The target is the Hpt domain-containing protein from Tranquillimonas rosea, or possibly one domain of it. Hpt domains are helical proteins that pass phosphate groups along bacterial signalling pathways. The binder is a nanobody, numbered here sequentially along the chain shown.

Target sequence: MNRASSQAQFDGQVSAIRDQFLAGLPDRILEMEALCVALRRAPDRGRIDQLGMHLHKIAGIAGSLGYARLGETARRADATVSQAPAEASAAALWHEIEAQVEQCLDDMEDALDALDRSA

Starting nanobody sequence: QVQLVESGGALVQPGGSLRLSCAASGFTISRKAVRWYRQAPGKEREWVAGMMGFSGSTSYEDSVKGRFTISRDDARNTVYLQMNSLKPEDTAVYYCNVGRESGYWGQGTQVTVSS

This is the structural model for those sequences.
């Protein structure tokens, strides 16, 4: 396989990963919004941990796909959740991450809107 | 020139059903996330359900799961909220929304569940 052929295969793999990430955003946004609604009513650690799993997945890939602010905001919130001790107050954790989660939701919706414009 | 117009609100008995409509103009509704909110007297507006545009994925607030269904008719550029097994606590003005809370809102449609 020559260098031009290998580069084309690599670029195709990155594009497929971006497409897969974007295809999953609708479900991720709605799931995270529902968690936020529940947490505003009554903070609980289980739902914070569910948000943490979403944030962790976003943080692991979004920056490398060109979504720099989304990736950084998710990384900061993920770190807060993952580093919290087991006995930490759910209300305090939610208070600490709420704005970052809302920013991630806005940035993910912006990513979908940008895709619609390019179509 | 984006407009959202809700309709279908009415007075119904407990256990009854209603279908709300959110007719959109100025954009293609299947390309945007559409959300339903409601505001009961003396309370803050609360999220009820959402539907993502292209994928059609849906999500619901816990108290309405299994009773409410959001759907879309692309030919009519309209989103619906089918509400079954209605309870007095579902009494509220219902709004549809595009672009999250700072985006576009309709004027609302009143749903009253009372014996």
């Amino acid at each position: 396989m020559n260098r031009a052929s290998s580069q084309a295969q690599f670029d195709g793999q990155v594009s497929a990963i971006r497409d897969q990430f974007l295809a999953g955003l609708p479900d991720r946004i709605l799931e995270m919004e529902a968690l936020c609604v529940a947490l505003r009513r009554a903070p609980d650690r289980g739902r914070i941990d569910q948000l943490g799993m979403h944030l962790h997945k976003i943080a692991g890939i979004a920056g490398s796909l060109g979504y720099a602010r989304l990736g950084e905001t998710a990384r900061r919130a993920d770190a807060t959740v993952s580093q919290a001790p087991a006995e930490a107050s759910a209300a305090a954790l939610w208070h600490e991450i709420e704005a970052q989660v809302e920013q991630c939701l806005d940035d993910m919706e912006d990513a979908l809107d940008a895709l619609d414009r390019s179509a | 020139q984006v407009q959202l117009v809700e309709s279908g609100g009415a007075l119904v008995q407990p256990g009854g059903s209603l279908r709300l409509s959110c007719a959109a103009s100025g954009f293609t509704i299947s390309r945007k996330a559409v959300r339903w909110y409601r505001q009961a007297p003396g309370k803050e507006r609360e999220w009820v359900a959402g539907m993502m545009g292209f994928s059609g994925s849906t999500s619901y607030e816990d108290s309405v799961k299994g009773r409410f269904t959001i759907s879309r008719d692309d030919a009519r550029n309209t989103v619906y909220l089918q509400m079954n097994s209605l309870k007095p606590e579902d009494t509220a003005v219902y709004y549809c929304n595009v672009g999250r809370e700072s985006g576009y809102w309709g004027q609302g449609t009143q749903v009253t569940v009372s014996s």

The site lies on the target's helices. It combines a greasy strip (Pro26, Ile29, Leu30, Ala34, Val37, Leu105, Leu112) with many acidic residues (Asp27, Glu33, Glu102, Asp106, Glu109, Asp113, Asp116) and a basic edge at Arg41 and Arg47. The structures and the outcomes below are all computed, with binding judged from predicted complexes and not from experiments.

In the starting model, the binder's Arg35 (CDR1) formed salt bridges with target Glu33 and Glu109, and its Arg100 (CDR3) with target Glu33, Glu102 and Asp106. Binder Arg31 and Lys32 paired with target Asp116 and Asp113. Binder Met52 (CDR2) and Trp47 (framework) covered greasy target residues, while binder Glu46 and Glu61 paired with target Arg41. This design was the first template.

### Trial 1: Arg35Phe

The mutation Arg35Phe, in CDR1, made the design far less likely to bind, by the model. In the template, Arg35 lay against target Glu33 and formed salt bridges with Glu33 and Glu109. The variant could not be placed reliably, so its own contacts are unknown. A likely reason is that phenylalanine has no charge to offer two acidic residues. The template stayed as it was.

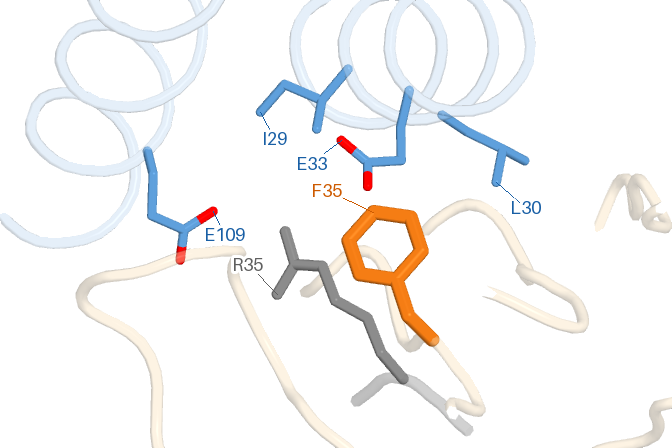
Close-up of Arg35Phe, with the old side chain in gray, the new one in orange and the target's Ile29, Leu30, Glu33 and Glu109 in blue. Here and below, any dashes link polar atoms that lie close in one sampled model; the discussion ignores those that don't recur across predictions.

### Trial 2: Gly50Lys and Ser59Phe

Two CDR2 mutations, Gly50Lys and Ser59Phe, were made together, and predicted affinity was lower. In the template, Gly50 only grazed target Leu30, and Ser59 made light contact with target Leu30 and Ala34. No trustworthy placement came out for the variant. Both new side chains are much bulkier, which may have crowded a close-fitting region, but the pair can't be separated. Neither mutation was kept.

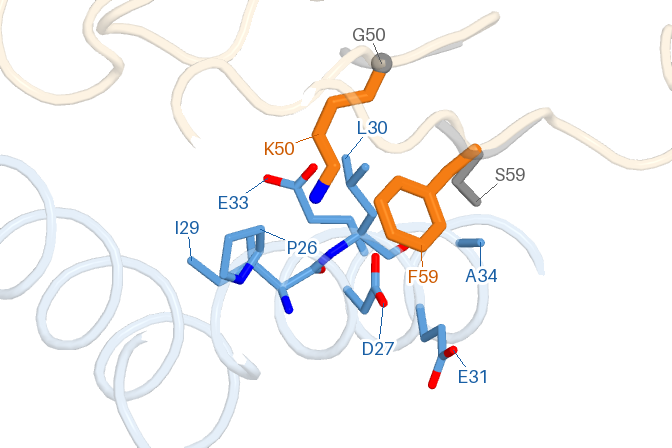
Close-up of Gly50Lys and Ser59Phe, the variant laid onto the earlier pose, with target residues Pro26, Asp27, Ile29, Leu30, Glu31, Glu33 and Ala34.

### Trial 3: Arg31Ser

With Arg31Ser, in CDR1, predicted affinity was essentially unchanged. The template's Arg31 formed a salt bridge with target Asp116; the shorter, uncharged Ser31 only brushed that residue. The lost salt bridge was perhaps worth little in the model, since the other charged contacts remained. With no gain, the template was not replaced.

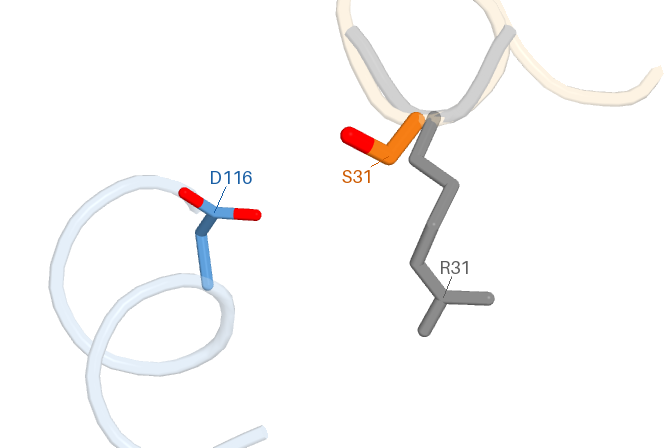
Close-up of Arg31Ser, the old binder laid onto the new pose, with target residue Asp116.

### Trial 4: Arg31Gly

Arg31Gly removed the same side chain altogether, and again the design was about as likely to bind, by the model. The salt bridge with target Asp116 shrank to a faint touch. Binder Phe54 now rested against Asp116, while binder Lys32 lost its salt bridge with target Asp113 and binder Glu61 lost its packing against target Arg41. As with serine, this suggests that position 31 contributed little in this template, which carried on unaltered.

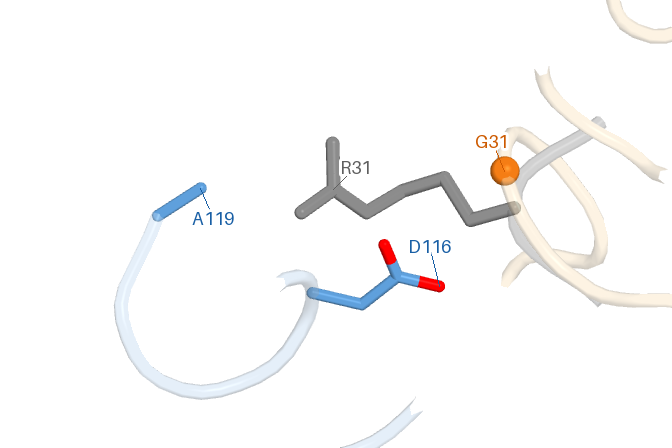
Close-up of Arg31Gly, with target residues Asp116 and Ala119.

### Trial 5: Ser55Gly and Ser57Lys

Ser55Gly and Ser57Lys, both in CDR2, were introduced together and left the modelled interface about as good as before. Position 55 had no steady target contact in either model. Ser57 had only skimmed target Leu30, whereas Lys57 lay against target Asp27 and formed a salt bridge with it. Opposite charges explain that new contact, but not why it brought no predicted benefit; a cost from Ser55Gly could have hidden one. The template was retained.

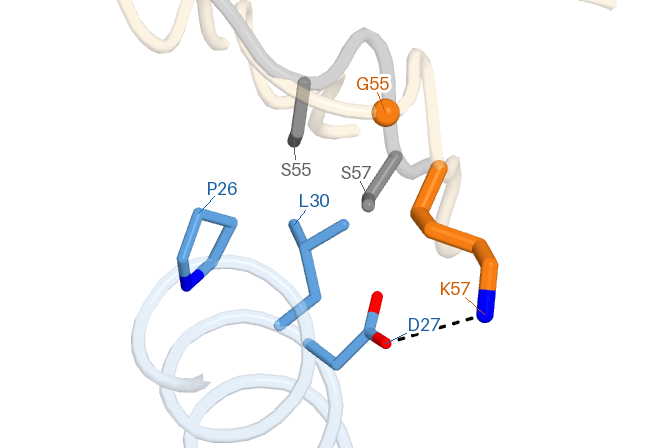
Close-up of Ser57Lys and Ser55Gly, with target residues Pro26, Asp27 and Leu30.

### Trial 6: Ser57Met and Gly99Lys

This trial joined Ser57Met in CDR2 to Gly99Lys in CDR3, and the pair was predicted to diminish binding. Met57 rested against target Asp27, where Ser57 had made only slight contact with Leu30. Lys99 formed salt bridges with target Asp110 and Asp113, replacing glycine's light touch on Glu109. Binder Arg100 gained packing against target Glu33 but lost it against Glu109. These contacts don't account for the decline, and neither mutation can be blamed alone. Both were dropped.

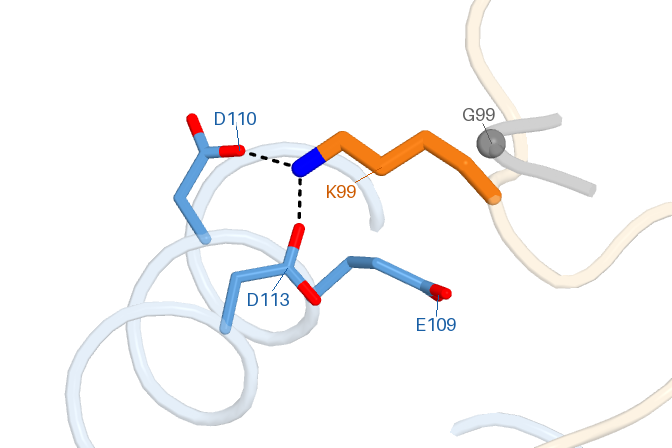
Close-up of Gly99Lys, with target residues Glu109, Asp110 and Asp113.

### Trial 7: Arg35His

Arg35His returned to the CDR1 arginine of the first trial, and the modelled interface deteriorated. The template's Arg35 held salt bridges with target Glu33 and Glu109; the histidine variant gave no dependable pose to compare. Histidine is smaller and usually mostly uncharged at neutral pH, so it probably serves two acidic partners less well. Arg35 stayed in the template.

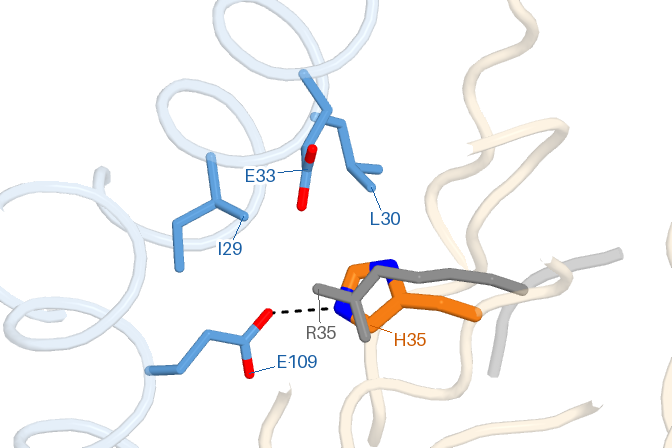
Close-up of Arg35His, with target residues Ile29, Leu30, Glu33 and Glu109.

### Trial 8: Phe54Lys

Phe54Lys, in CDR2, was predicted to boost binding. Neither Phe54 nor Lys54 had a steady target contact in the models compared here, so the contacts don't explain the gain. One possibility is that a positive charge is simply favorable near so acidic a surface. The mutation was carried forward, and the template now held Lys54.

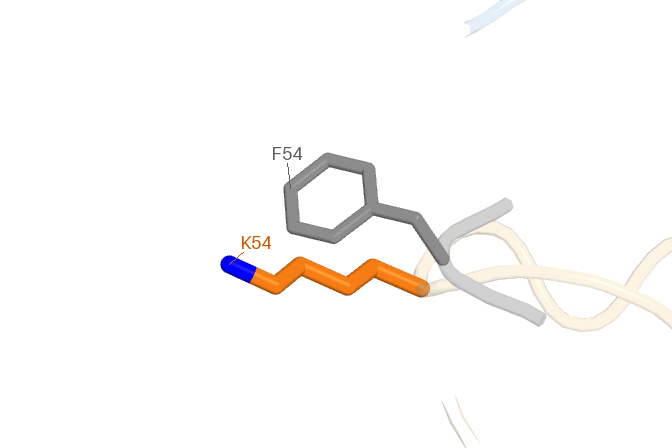
Close-up of Phe54Lys, the old binder laid onto the new pose, with no target residue close enough to be drawn.

### Trial 9: Ser55Gly

Ser55Gly was now tried alone, on the Lys54 template, and predicted affinity was lower. Ser55 had made only a marginal contact with target Asp27, and Gly55 made none. Elsewhere, the side chain of binder Arg31 gained a hydrogen bond to the backbone of target Asp116, and binder Arg100 gained packing against target Asp106. Those additions did not rescue the prediction. Glycine's extra flexibility may have loosened the loop, though the contacts can't show it. Ser55 was kept.

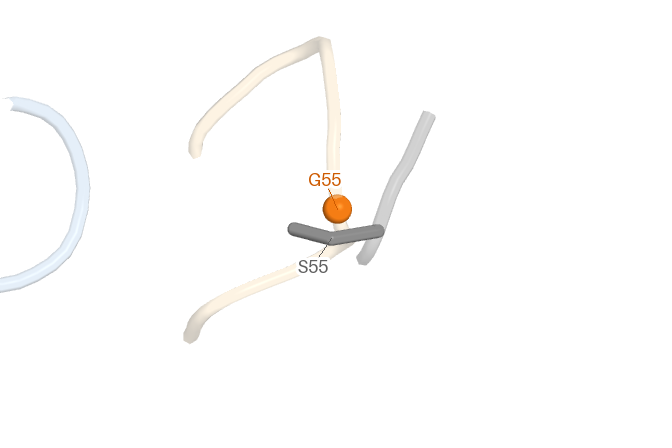
Close-up of Ser55Gly, the old binder laid onto the new pose, with no target residue close enough to be drawn.

### Trial 10: Arg31Tyr and Met52Tyr

Arg31Tyr in CDR1 and Met52Tyr in CDR2 were made together, and the design was more likely to bind, by the model. Arg31 had made only light contact with target Asp116 and Ala119 in this template; Tyr31 lay against Asp116. Met52 had covered target Pro26 and Leu30, while Tyr52 also reached Ile29 and Leu112 and formed a hydrogen bond with Glu109. Tyrosine plausibly suits this mixed patch, being both aromatic and polar, though the trial doesn't divide the gain between the two mutations.

Nearby, binder Trp47 gained packing against target Glu33, and binder Ser57 against Pro26 and Asp27, while binder Glu61 lost its packing against Arg41. Both tyrosines joined Lys54 in the template.

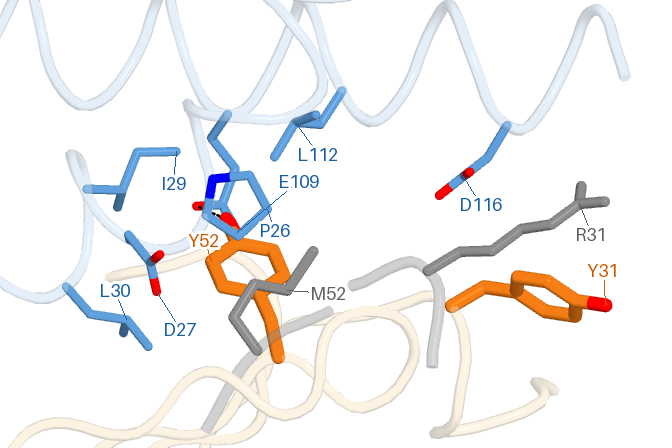
Close-up of Met52Tyr and Arg31Tyr, with target residues Pro26, Asp27, Ile29, Leu30, Glu109, Leu112 and Asp116.

### Trial 11: Ser57Leu

With Ser57Leu, in CDR2, predicted affinity was far lower. The template's Ser57 touched target Pro26 and Asp27 and formed a hydrogen bond with Asp27. Leu57 still lay against Asp27 and added Leu30, but its nonpolar side chain could not keep the hydrogen bond, a likely part of the loss. Binder Trp47 also lost its hydrogen bond and packing with target Glu33, and binder Ser59 its hydrogen bond to the backbone of target Leu30. Ser57 remained in the template.

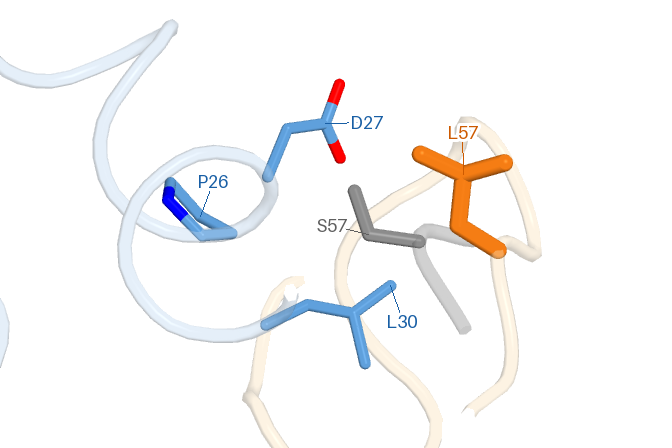
Close-up of Ser57Leu, with target residues Pro26, Asp27 and Leu30.

### Trial 12: Ser55Gly

Ser55Gly was repeated on the template with the two tyrosines, and the modelled interface deteriorated greatly. Here Ser55 had rested against target Pro26, a contact that Gly55, lacking a side chain, did not keep. Binder Trp47 lost its hydrogen bond and packing with target Glu33, and binder Ser57 its packing against Pro26. Losing this small side chain may have disturbed its neighbours. The mutation was rejected.

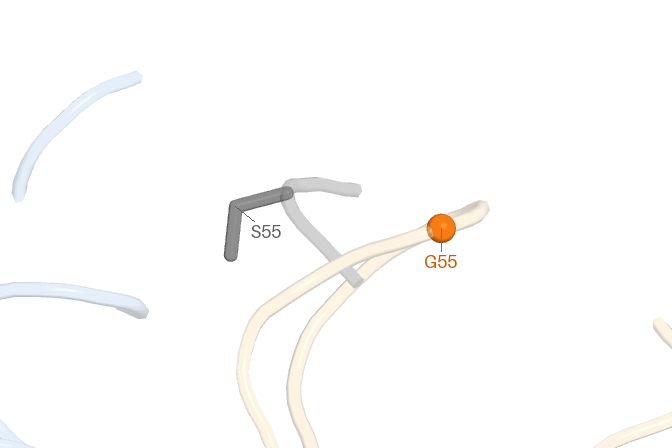
Close-up of Ser55Gly, the old binder laid onto the new pose, with no target residue close enough to be drawn.

### Trial 13: Tyr31Met and Arg35His

Tyr31Met and Arg35His, both in CDR1, were combined, and the pair was predicted to diminish binding severely. Met31 still lay against target Asp116, as Tyr31 had. His35 kept only a hydrogen bond with target Glu109, in place of salt bridges with Glu33 and Glu109, and binder Trp47 lost its hydrogen bond with Glu33. The weaker charge pairing probably contributed, but the share due to Tyr31Met is unknown. The template was left alone.

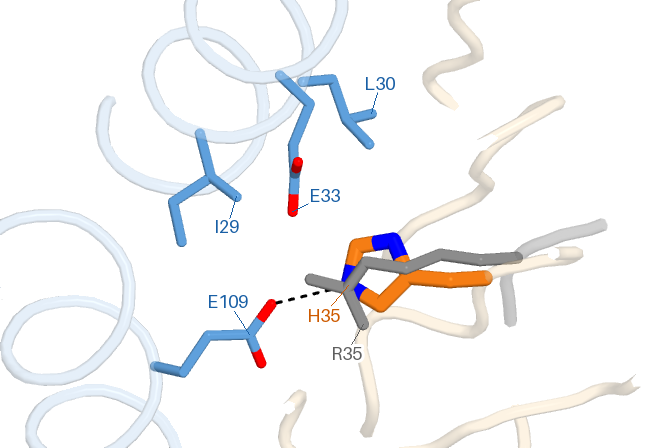
Close-up of Arg35His, with target residues Ile29, Leu30, Glu33 and Glu109.

### Trial 14: Ser59Gly

For Ser59Gly, in CDR2, predicted affinity was higher. Ser59 had packed against target Leu30 and formed a hydrogen bond to its backbone; Gly59 scarcely met it. Meanwhile binder Tyr52 gained packing against target Glu109 and binder Glu61 against Val37, though binder Ser57 lost its packing against Asp27. Perhaps the smaller residue let its neighbours settle more closely, which would outweigh the lost hydrogen bond. Gly59 entered the template.

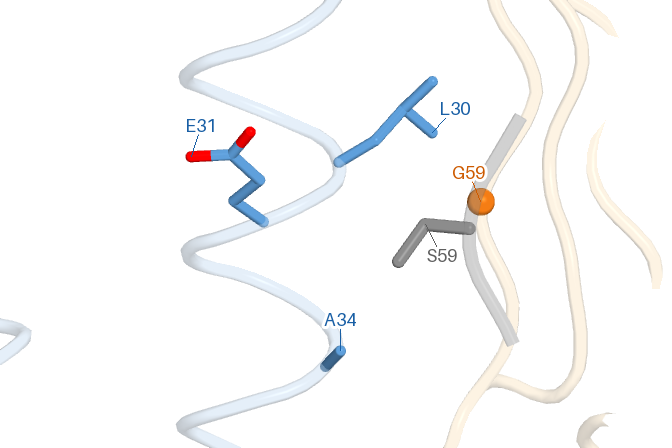
Close-up of Ser59Gly, with target residues Leu30, Glu31 and Ala34.

### Trial 15: Tyr31Phe and Tyr52Arg

Tyr31Phe in CDR1 and Tyr52Arg in CDR2 were made together, and the design was far less likely to bind, by the model. Position 31 made the same faint contact with target Asp116 before and after. Tyr52 had covered target Pro26, Ile29, Leu30, Glu109 and Leu112 and formed a hydrogen bond with Glu109. Arg52 formed a salt bridge with Glu109 but kept packing only against Pro26 and Leu30, and binder Trp47 lost its hydrogen bond with Glu33. The smaller greasy contact may have cost more than the new charge pair returned, although the mutations weren't separated. Both tyrosines stayed.

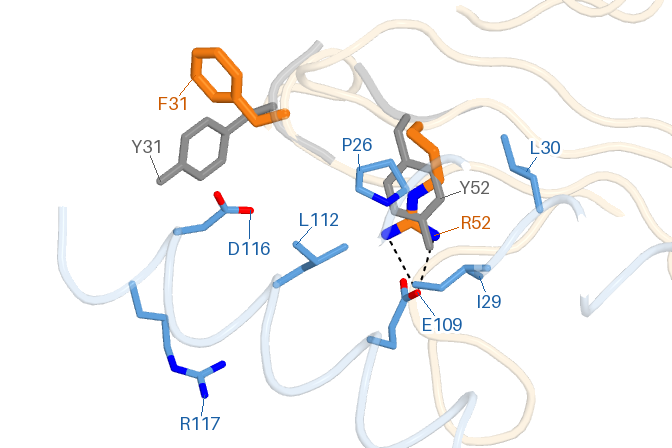
Close-up of Tyr52Arg and Tyr31Phe, with target residues Pro26, Ile29, Leu30, Glu109, Leu112, Asp116 and Arg117.

### Trial 16: Gly59Lys and Arg100Gln

Gly59Lys in CDR2 and Arg100Gln in CDR3 were tried together, and predicted affinity was far lower. Gly59 had just grazed target Leu30. Arg100 had formed salt bridges with target Glu33, Glu102 and Asp106 and packed against Leu105 and Glu109. The variant's pose was too uncertain to read. Glutamine's lack of charge is a plausible cause, but the bulky Lys59 may share the blame. The template stood.

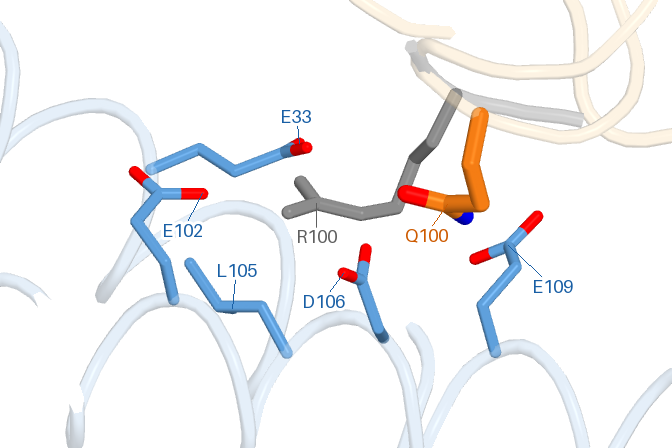
Close-up of Arg100Gln, the variant laid onto the earlier pose, with target residues Glu33, Glu102, Leu105, Asp106 and Glu109.

### The final design

The best design overall was the template from the Ser59Gly trial, carrying Arg31Tyr, Met52Tyr, Phe54Lys and Ser59Gly. Its predicted affinity was far higher than that of the starting nanobody, and its interface was modelled with confidence. In this final model, binder Lys54 formed a salt bridge with target Asp116, and binder Asp62 one with target Arg47.

Final nanobody sequence: QVQLVESGGALVQPGGSLRLSCAASGFTISYKAVRWYRQAPGKEREWVAGMYGKSGSTGYEDSVKGRFTISRDDARNTVYLQMNSLKPEDTAVYYCNVGRESGYWGQGTQVTVSS

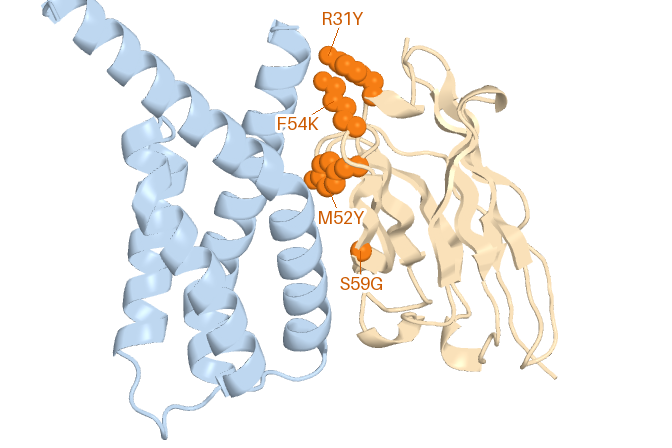
The whole final complex, with the target in pale blue, the binder in pale orange and the side chains that differ from the start as orange spheres.

### What this target wants from a binder

The predictions favor positive charge facing the acidic helices. Arginine at position 35 is the best supported: phenylalanine and histidine each did worse alone. Arg100 has the richest set of charged contacts, but was changed only alongside Gly59Lys, so its importance is likely, not isolated. Lysine at 54 was favored on its own.

Over the greasy strip, position 52 seems to want a broad aromatic side chain with some polarity. Tyrosine arrived there in a favorable pair, and its replacement by arginine came in an unfavorable one. Position 31 tolerated serine and glycine early on; tyrosine's own value there is unproven.

In the rest of CDR2, the predictions favor small residues. Serine at 55 was better than glycine whenever that swap was tested alone. Serine at 57 was clearly better than leucine, while lysine there, paired with Ser55Gly, was neutral. Glycine was favored over serine at 59, and bulkier residues there appeared only in losing pairs.

What to avoid, then, is giving up the charge at 35, putting a greasy side chain at 57, or assuming that any new salt bridge will help: Lys99 and Arg52 each gained one in designs predicted to be worse. Binder Trp47, Glu46 and Glu61 were never varied, but their modelled contacts with target Glu33, Ala34, Val37 and Arg41 are reason to keep them.